# Mutating a minibinder against a bacterial DUF458 protein

The starting design is an 82-residue minibinder that rests its third and fourth helices against a bacterial DUF458 domain-containing protein.

Target: MFEEADKKEFNSITYGQLTHKEVVFNMLNFLSEENEKGYKVIIGTDSNGHTNGKDCTEYITAILVHKVGCGGIYFWKKVVDKKAYSLKERIYKEALLSLEFAHRVMEDFSYVNVYTWPLEIHIDVGSIGETRKIINEVTGMIRGDGFEVKTKPLSFGASKVADRHT

Starting design: SNGDDGAGTPENKKRIKYIIKMFKKLKIDVPEDDLRRILKMMNRRMLELMIKMPDALAASKNEEYRARLIHNIYALLKLAQQ

A model of the two together, with the target as the first chain:
Amino acid sequence: MFEEADKKEFNSITYGQLTHKEVVFNMLNFLSEENEKGYKVIIGTDSNGHTNGKDCTEYITAILVHKVGCGGIYFWKKVVDKKAYSLKERIYKEALLSLEFAHRVMEDFSYVNVYTWPLEIHIDVGSIGETRKIINEVTGMIRGDGFEVKTKPLSFGASKVADRHT
Amino acid sequence: SNGDDGAGTPENKKRIKYIIKMFKKLKIDVPEDDLRRILKMMNRRMLELMIKMPDALAASKNEEYRARLIHNIYALLKLAQQ
Repeated sequence: MFEEADKKEFNSITYGQLTHKEVVFNMLNFLSEENEKGYKVIIGTDSNGHTNGKDCTEYITAILVHKVGCGGIYFWKKVVDKKAYSLKERIYKEALLSLEFAHRVMEDFSYVNVYTWPLEIHIDVGSIGETRKIINEVTGMIRGDGFEVKTKPLSFGASKVADRHT
Repeated sequence: SNGDDGAGTPENKKRIKYIIKMFKKLKIDVPEDDLRRILKMMNRRMLELMIKMPDALAASKNEEYRARLIHNIYALLKLAQQ
């Protein structure tokens, strides 16, 4: 069945709401535009534990295809959880959502036999202070699955997109 | 899908005809019946995106880029069938 592929869970400035397949078509088309200046694919998630009360947490996961030295295109989706979470819990969930989405993207591209490009997961928190242990844990998990990870201040693009839409 | 974005709309039929014409002109090796069947699985947004790669292929003289475009055109056709 194609229920997941037909669901319009993604957003784009240019196209409004899109299905997962439409996102992958757009990404492949953009990655096919002129030239080997290089591309990066960046996935990031940010959260908003501030919705009128303590009942919900919103997570926004974004994917950015960045043409090095130029602009890019991006897409995002929102997931709402009916619980409030601590800072550490939110960091962990953000990392899991990004990792889950990265795996789904890699599955889609693995069967279409296309050019491979680096995929990075960006975590919008620094590795200093009281969150250091959880950040070390989640970066280890991401690297263990074979993805490159960046934290503040090296993160760029996808975390800014996620912030803009939380 | 549905009526607004389906392959049967007059606008999408025009897009499909254009893409088939471009594949013939560019000598992209896909049998017309297969190409038509696959394009009918695409909605309006996918067809609009599908037009861009043949147009770019027609405009480019860079052989390495052209080869990558042809590969990615086949990848889009394969993705549409899944």

Binder residues Met46, Leu49, Met53, Asn72, Leu76 and Leu79 cover a target helix running from Lys21 to Ser32. Binder Arg45 forms a salt bridge with target Glu22, while binder Tyr65 reaches the loop at target Glu33 and Glu34.

All structures and effects on binding described here are computed, not measured in a laboratory. Each design introduces mutations into the best binder so far, called the parent.

## 1. K78R

K78R leaves the modelled interface essentially unchanged. Lys78, on binder helix 4, only grazes target Tyr111, and arginine keeps the positive charge without finding a steady partner. The parent is retained.

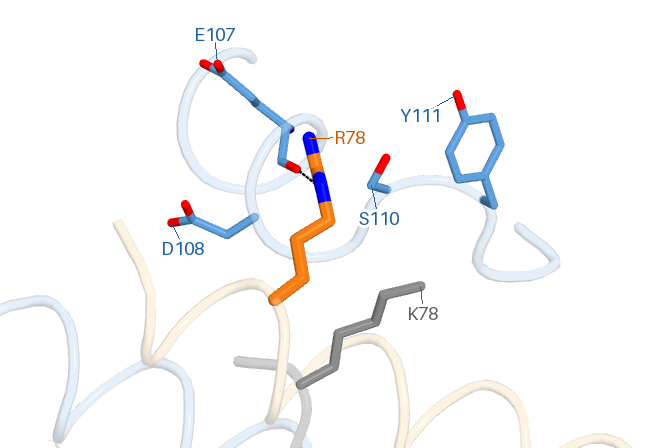
K78R near target Glu107, Asp108, Ser110 and Tyr111, with the old side chain gray, the new one orange and target residues blue. Only one of the repeated predictions is pictured each time, with dashes for its possible hydrogen bonds; only those that persist from model to model count as bonds in the text.

## 2. L79W

With L79W, the modelled interface deteriorates. Leu79 on helix 4 lies against target Val24, Phe25 and Tyr111, whereas the tryptophan variant cannot be placed reliably. The indole may be too bulky for this hydrophobic site, and leucine stays.

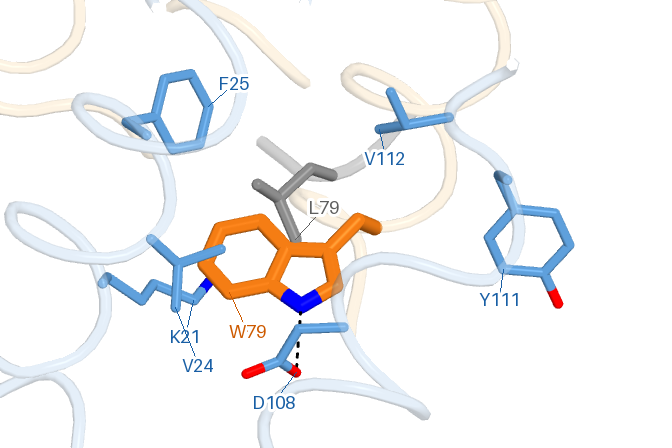
L79W with target Lys21, Val24, Phe25 and Tyr111.

## 3. M53F

The modelled interface improves with M53F. Phenylalanine at this helix 3 position meets the same target residues as methionine: Leu28, Asn29 and Ser32. A flat, rigid ring may cover them better than a flexible chain, even though binder Tyr65 loses its hydrogen bond to the target Glu34 backbone. This design becomes the parent.

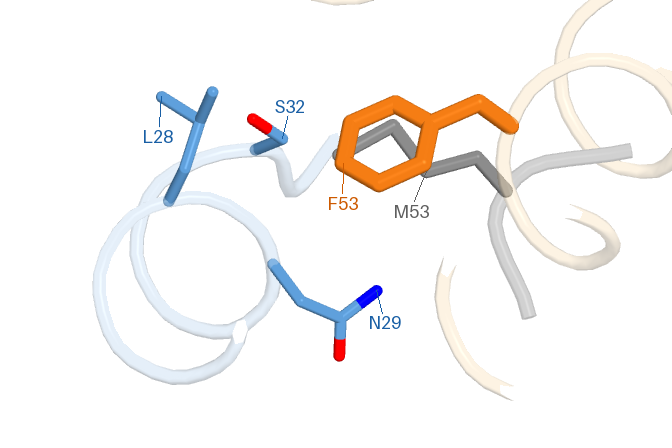
M53F beside target Leu28, Asn29 and Ser32.

## 4. N72L

N72L makes the modelled interface deteriorate. Asn72 on helix 4 touches target Leu28 and hydrogen-bonds to Ser32. Leucine contacts both, along with target Tyr115, but cannot form that bond, and binder His71 leaves target Val112. In this pose, the added hydrophobic contact apparently fails to cover the losses, so the mutation is dropped.

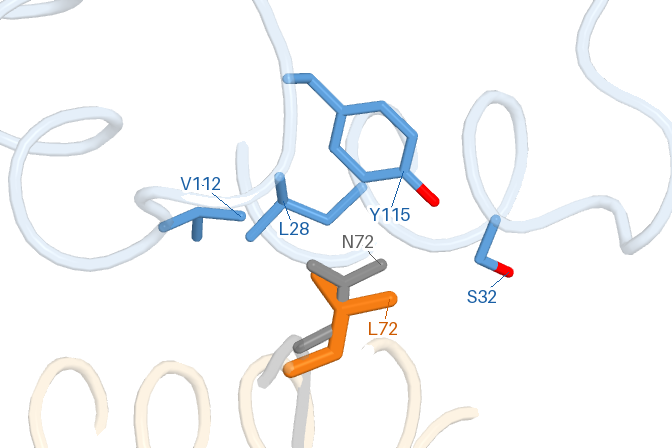
N72L among target Leu28, Ser32, Val112 and Tyr115.

## 5. R45E + I70T

Under R45E + I70T, the modelled interface improves. The binder shifts on the target. Arg45 on helix 3 had a salt bridge to target Glu22 and hydrogen bonds to the Tyr15 and Gln17 backbone; Glu45 instead rests on target Phe25. Position 70 on helix 4 has no steady contact with either side chain.

Binder Met42 and Asn43 lose their holds on target Phe25 and Glu22, while binder Leu49 gains target Leu28 and binder Lys52 hydrogen-bonds to target Ser32. The new seating may account for the gain, but neither mutation can be credited alone. Both are carried forward.

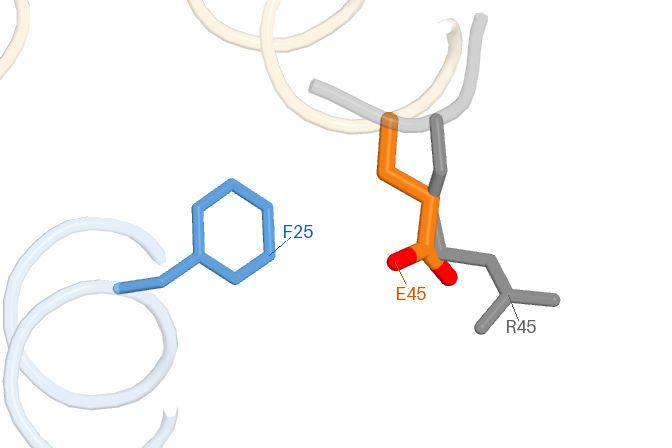
R45E near target Phe25, with the old binder laid onto the new pose.

## 6. K78Q

The modelled interface deteriorates sharply with K78Q. In the shifted parent, Lys78 hydrogen-bonds to the backbone of target Glu107, and with glutamine no dependable pose emerges. A long, positive side chain probably suits this acidic stretch, consistent with arginine being tolerated in the earlier pose. Lysine is kept.

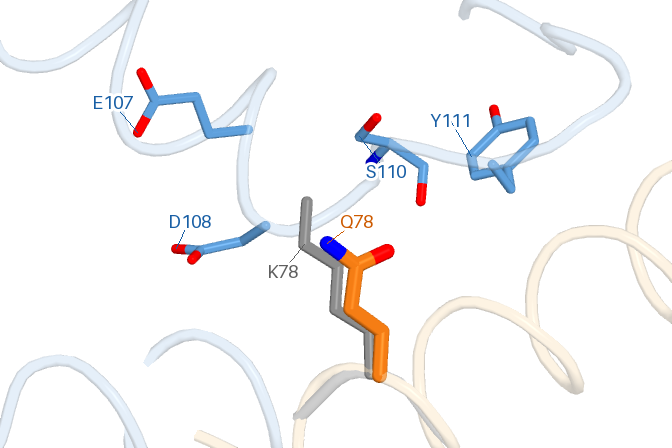
K78Q beside target Glu107, Asp108, Ser110 and Tyr111.

## 7. E64R + A80V

E64R + A80V causes a large deterioration of the modelled interface. Both helix 4 positions are peripheral before and after, with 64 brushing target Tyr115 and 80 brushing target Lys21. On helix 3, Glu45, Leu49 and Lys52 lose their packing against target Phe25, Leu28 and Ser32, respectively. The local contacts do not explain so large an effect, and the pair is discarded.

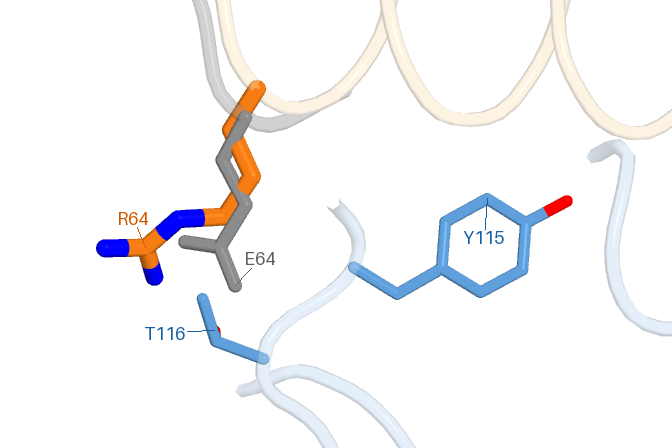
E64R near target Tyr115 and Thr116.

## 8. K78E + L79I

Combining K78E + L79I, the modelled interface deteriorates severely. The parent's Lys78 bonds to the target Glu107 backbone and its Leu79 covers target Lys21, Val24 and Phe25, but the variant has no reliable placement. Glutamate could be repelled by target Glu107 and Asp108, and β-branched isoleucine could fit the helix less well. Their effects cannot be separated, and neither is kept.

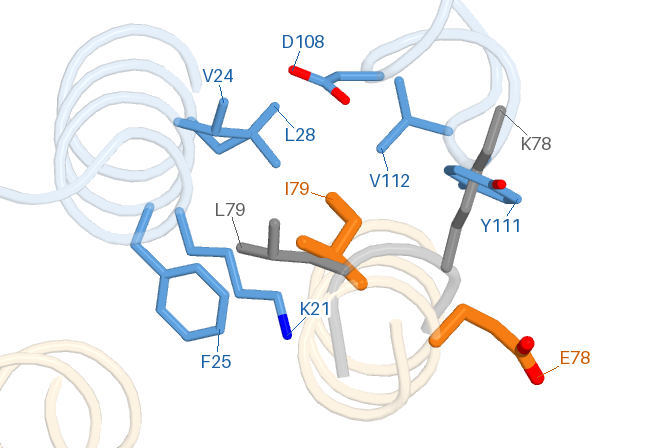
K78E + L79I with target Lys21, Val24, Phe25, Asp108 and Tyr111.

## 9. N72L

When N72L is applied to the current parent, the modelled interface improves. Here Asn72 touches target Leu28 and hydrogen-bonds to the Leu31 backbone. Leucine trades that bond for packing against target Leu28, Leu31, Ser32 and Trp117. Binder His71 gains a hydrogen bond to the target Phe109 backbone, and binder Lys52 gains one to target Asn29.

The contrast with design 4 suggests that the shifted pose gives leucine a more suitable hydrophobic pocket. This design is the new parent.

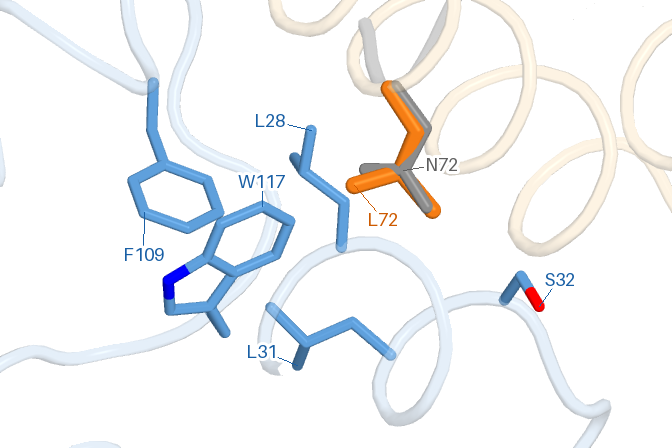
N72L among target Leu28, Leu31, Ser32, Phe109 and Trp117.

## 10. L72F

L72F leads the modelled interface to deteriorate. Phenylalanine keeps leucine's target partners, but neighbouring binder His71 loses its bond to the target Phe109 backbone and its packing on Ser110 and Trp117, touching Val112 instead. The larger ring may disturb the fit around the pocket. Leucine remains.

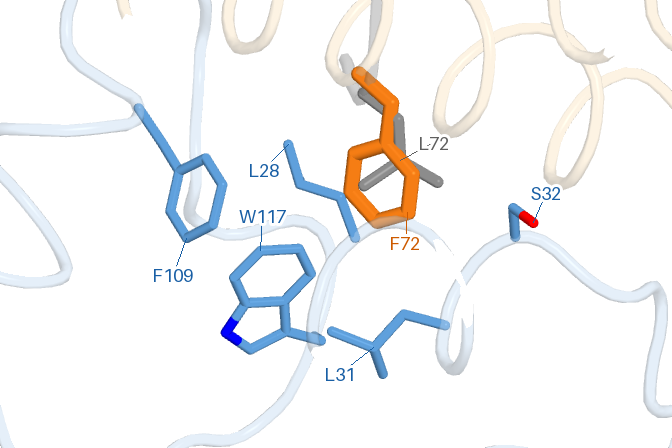
L72F with target Leu28, Leu31, Ser32, Phe109 and Trp117.

## 11. L72M

With L72M, the modelled interface deteriorates. Methionine reaches target Leu28, Leu31 and Trp117 but not Ser32, which also loses its packing with binder Tyr65 and Leu69. Taken with the phenylalanine result, this suggests that the pocket prefers leucine's compact, branched shape over hydrophobicity alone. The parent stands.

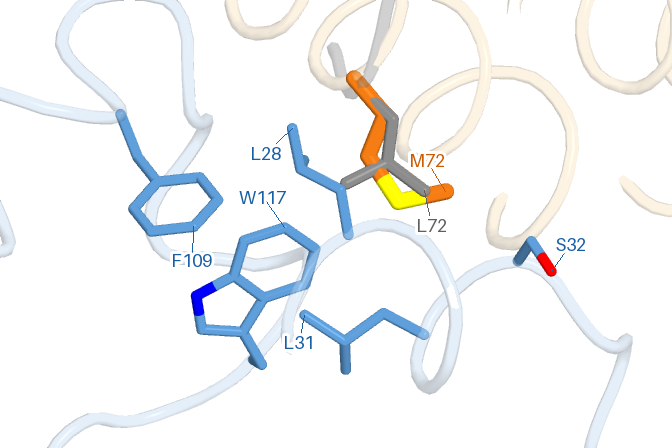
L72M beside target Leu28, Leu31, Ser32, Phe109 and Trp117.

## 12. Y65T + Q82E

For Y65T + Q82E, the modelled interface deteriorates markedly. Tyr65 on helix 4 lies across target Ser32, Glu33 and Glu34 and bonds to the Ser32 backbone, whereas the shorter threonine makes no lasting contact. At the binder's C-terminus, Gln82 hydrogen-bonds to target Asp108. Glu82 puts a like charge near that aspartate, though its backbone bonds to target Lys21. Lost coverage and repulsion could each contribute, and both mutations are dropped.

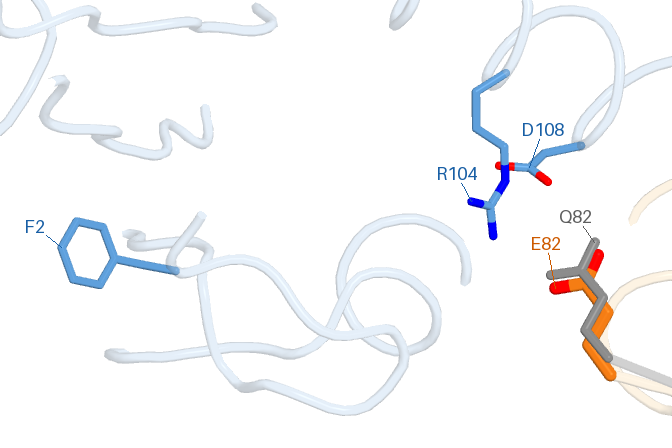
Q82E near target Phe2, Arg104 and Asp108.

## 13. F53Y

F53Y has no clear effect on the modelled interface. Phe53 rests on target Leu28 and Ser32; tyrosine keeps the Ser32 contact and exchanges packing on Leu28 for a hydrogen bond to its backbone. The exchange appears roughly even, and phenylalanine stays.

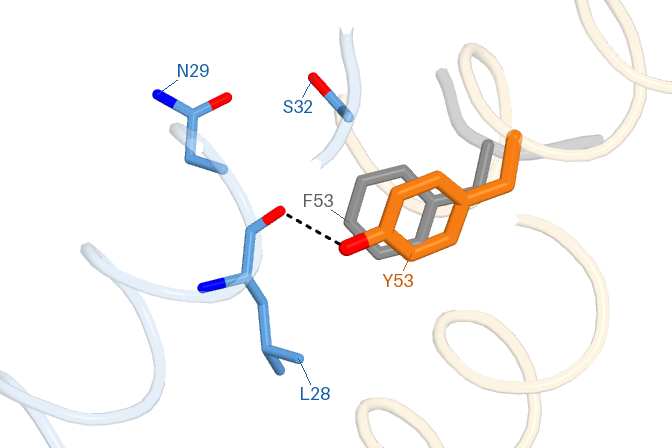
F53Y with target Leu28, Asn29 and Ser32.

## 14. A75Y

The modelled interface deteriorates greatly under A75Y. Ala75 on helix 4 sits against target Phe109. Tyrosine instead touches target Val24, Leu28, Asp108 and Tyr111 and hydrogen-bonds to Asp108, while binder His71 loses its hold on target Phe109 and Ser110. Despite its wider reach, the ring probably disrupts a close fit that alanine allows. It is not carried forward.

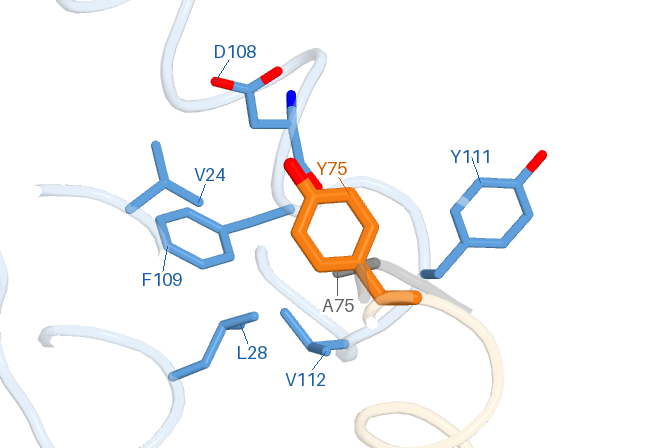
A75Y among target Val24, Leu28, Asp108, Phe109 and Tyr111.

## 15. A67H

After A67H, the modelled interface is about the same. Either side chain at this helix 4 position only skims target Thr116. Binder His71 moves its backbone-directed hydrogen bond from target Phe109 to Tyr111, and binder Lys78 gains a bond to target Ser110, with no net benefit. The parent is retained.

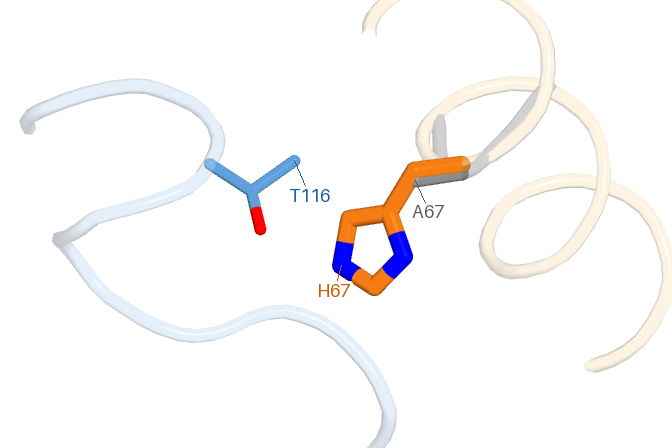
A67H near target Thr116.

## What the target wants from a binder

The best binder is design 9, carrying R45E + M53F + I70T + N72L. Its interface is predicted with confidence and is far better than that of the starting design.

Final design: SNGDDGAGTPENKKRIKYIIKMFKKLKIDVPEDDLRRILKMMNREMLELMIKFPDALAASKNEEYRARLTHLIYALLKLAQQ

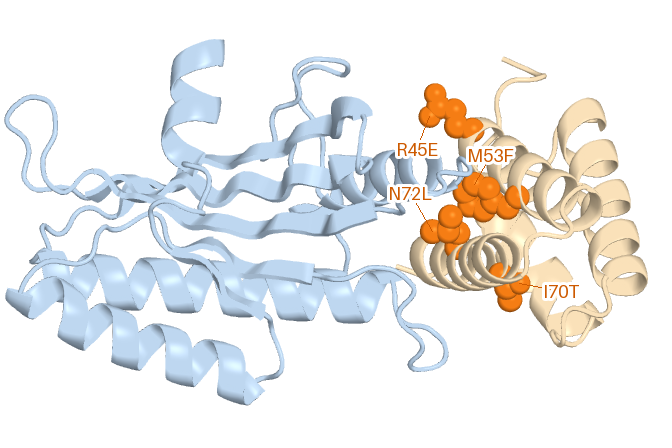
The final complex, with the target pale blue, the binder pale orange and side chains that differ from the start as orange spheres.

The predictions favor hydrophobic coverage of target Val24, Phe25, Leu28 and Leu31, supplied by binder Met46, Leu49, Phe53, Leu72, Leu76 and Leu79. Position 53 takes an aromatic ring, either phenylalanine or tyrosine. Position 72 prefers leucine, but only in the pose reached with R45E + I70T, where it meets target Trp117. Position 75 appears to need a small side chain against target Phe109.

Polar contacts border this core. Binder Tyr65 and Arg68 bond to the target backbone from Leu31 to Glu33, Lys52 to target Asn29, and His71 to the target Phe109 backbone. A positive side chain at 78 and neutral glutamine at 82 appear to suit target Glu107 and Asp108.

The predictions disfavor bulky rings at binder positions 72, 75 and 79, methionine at 72, and removal of the positive charge at 78. Acidic residues at 78 or 82 and a short side chain at 65 also look risky, although each was tested only alongside another mutation.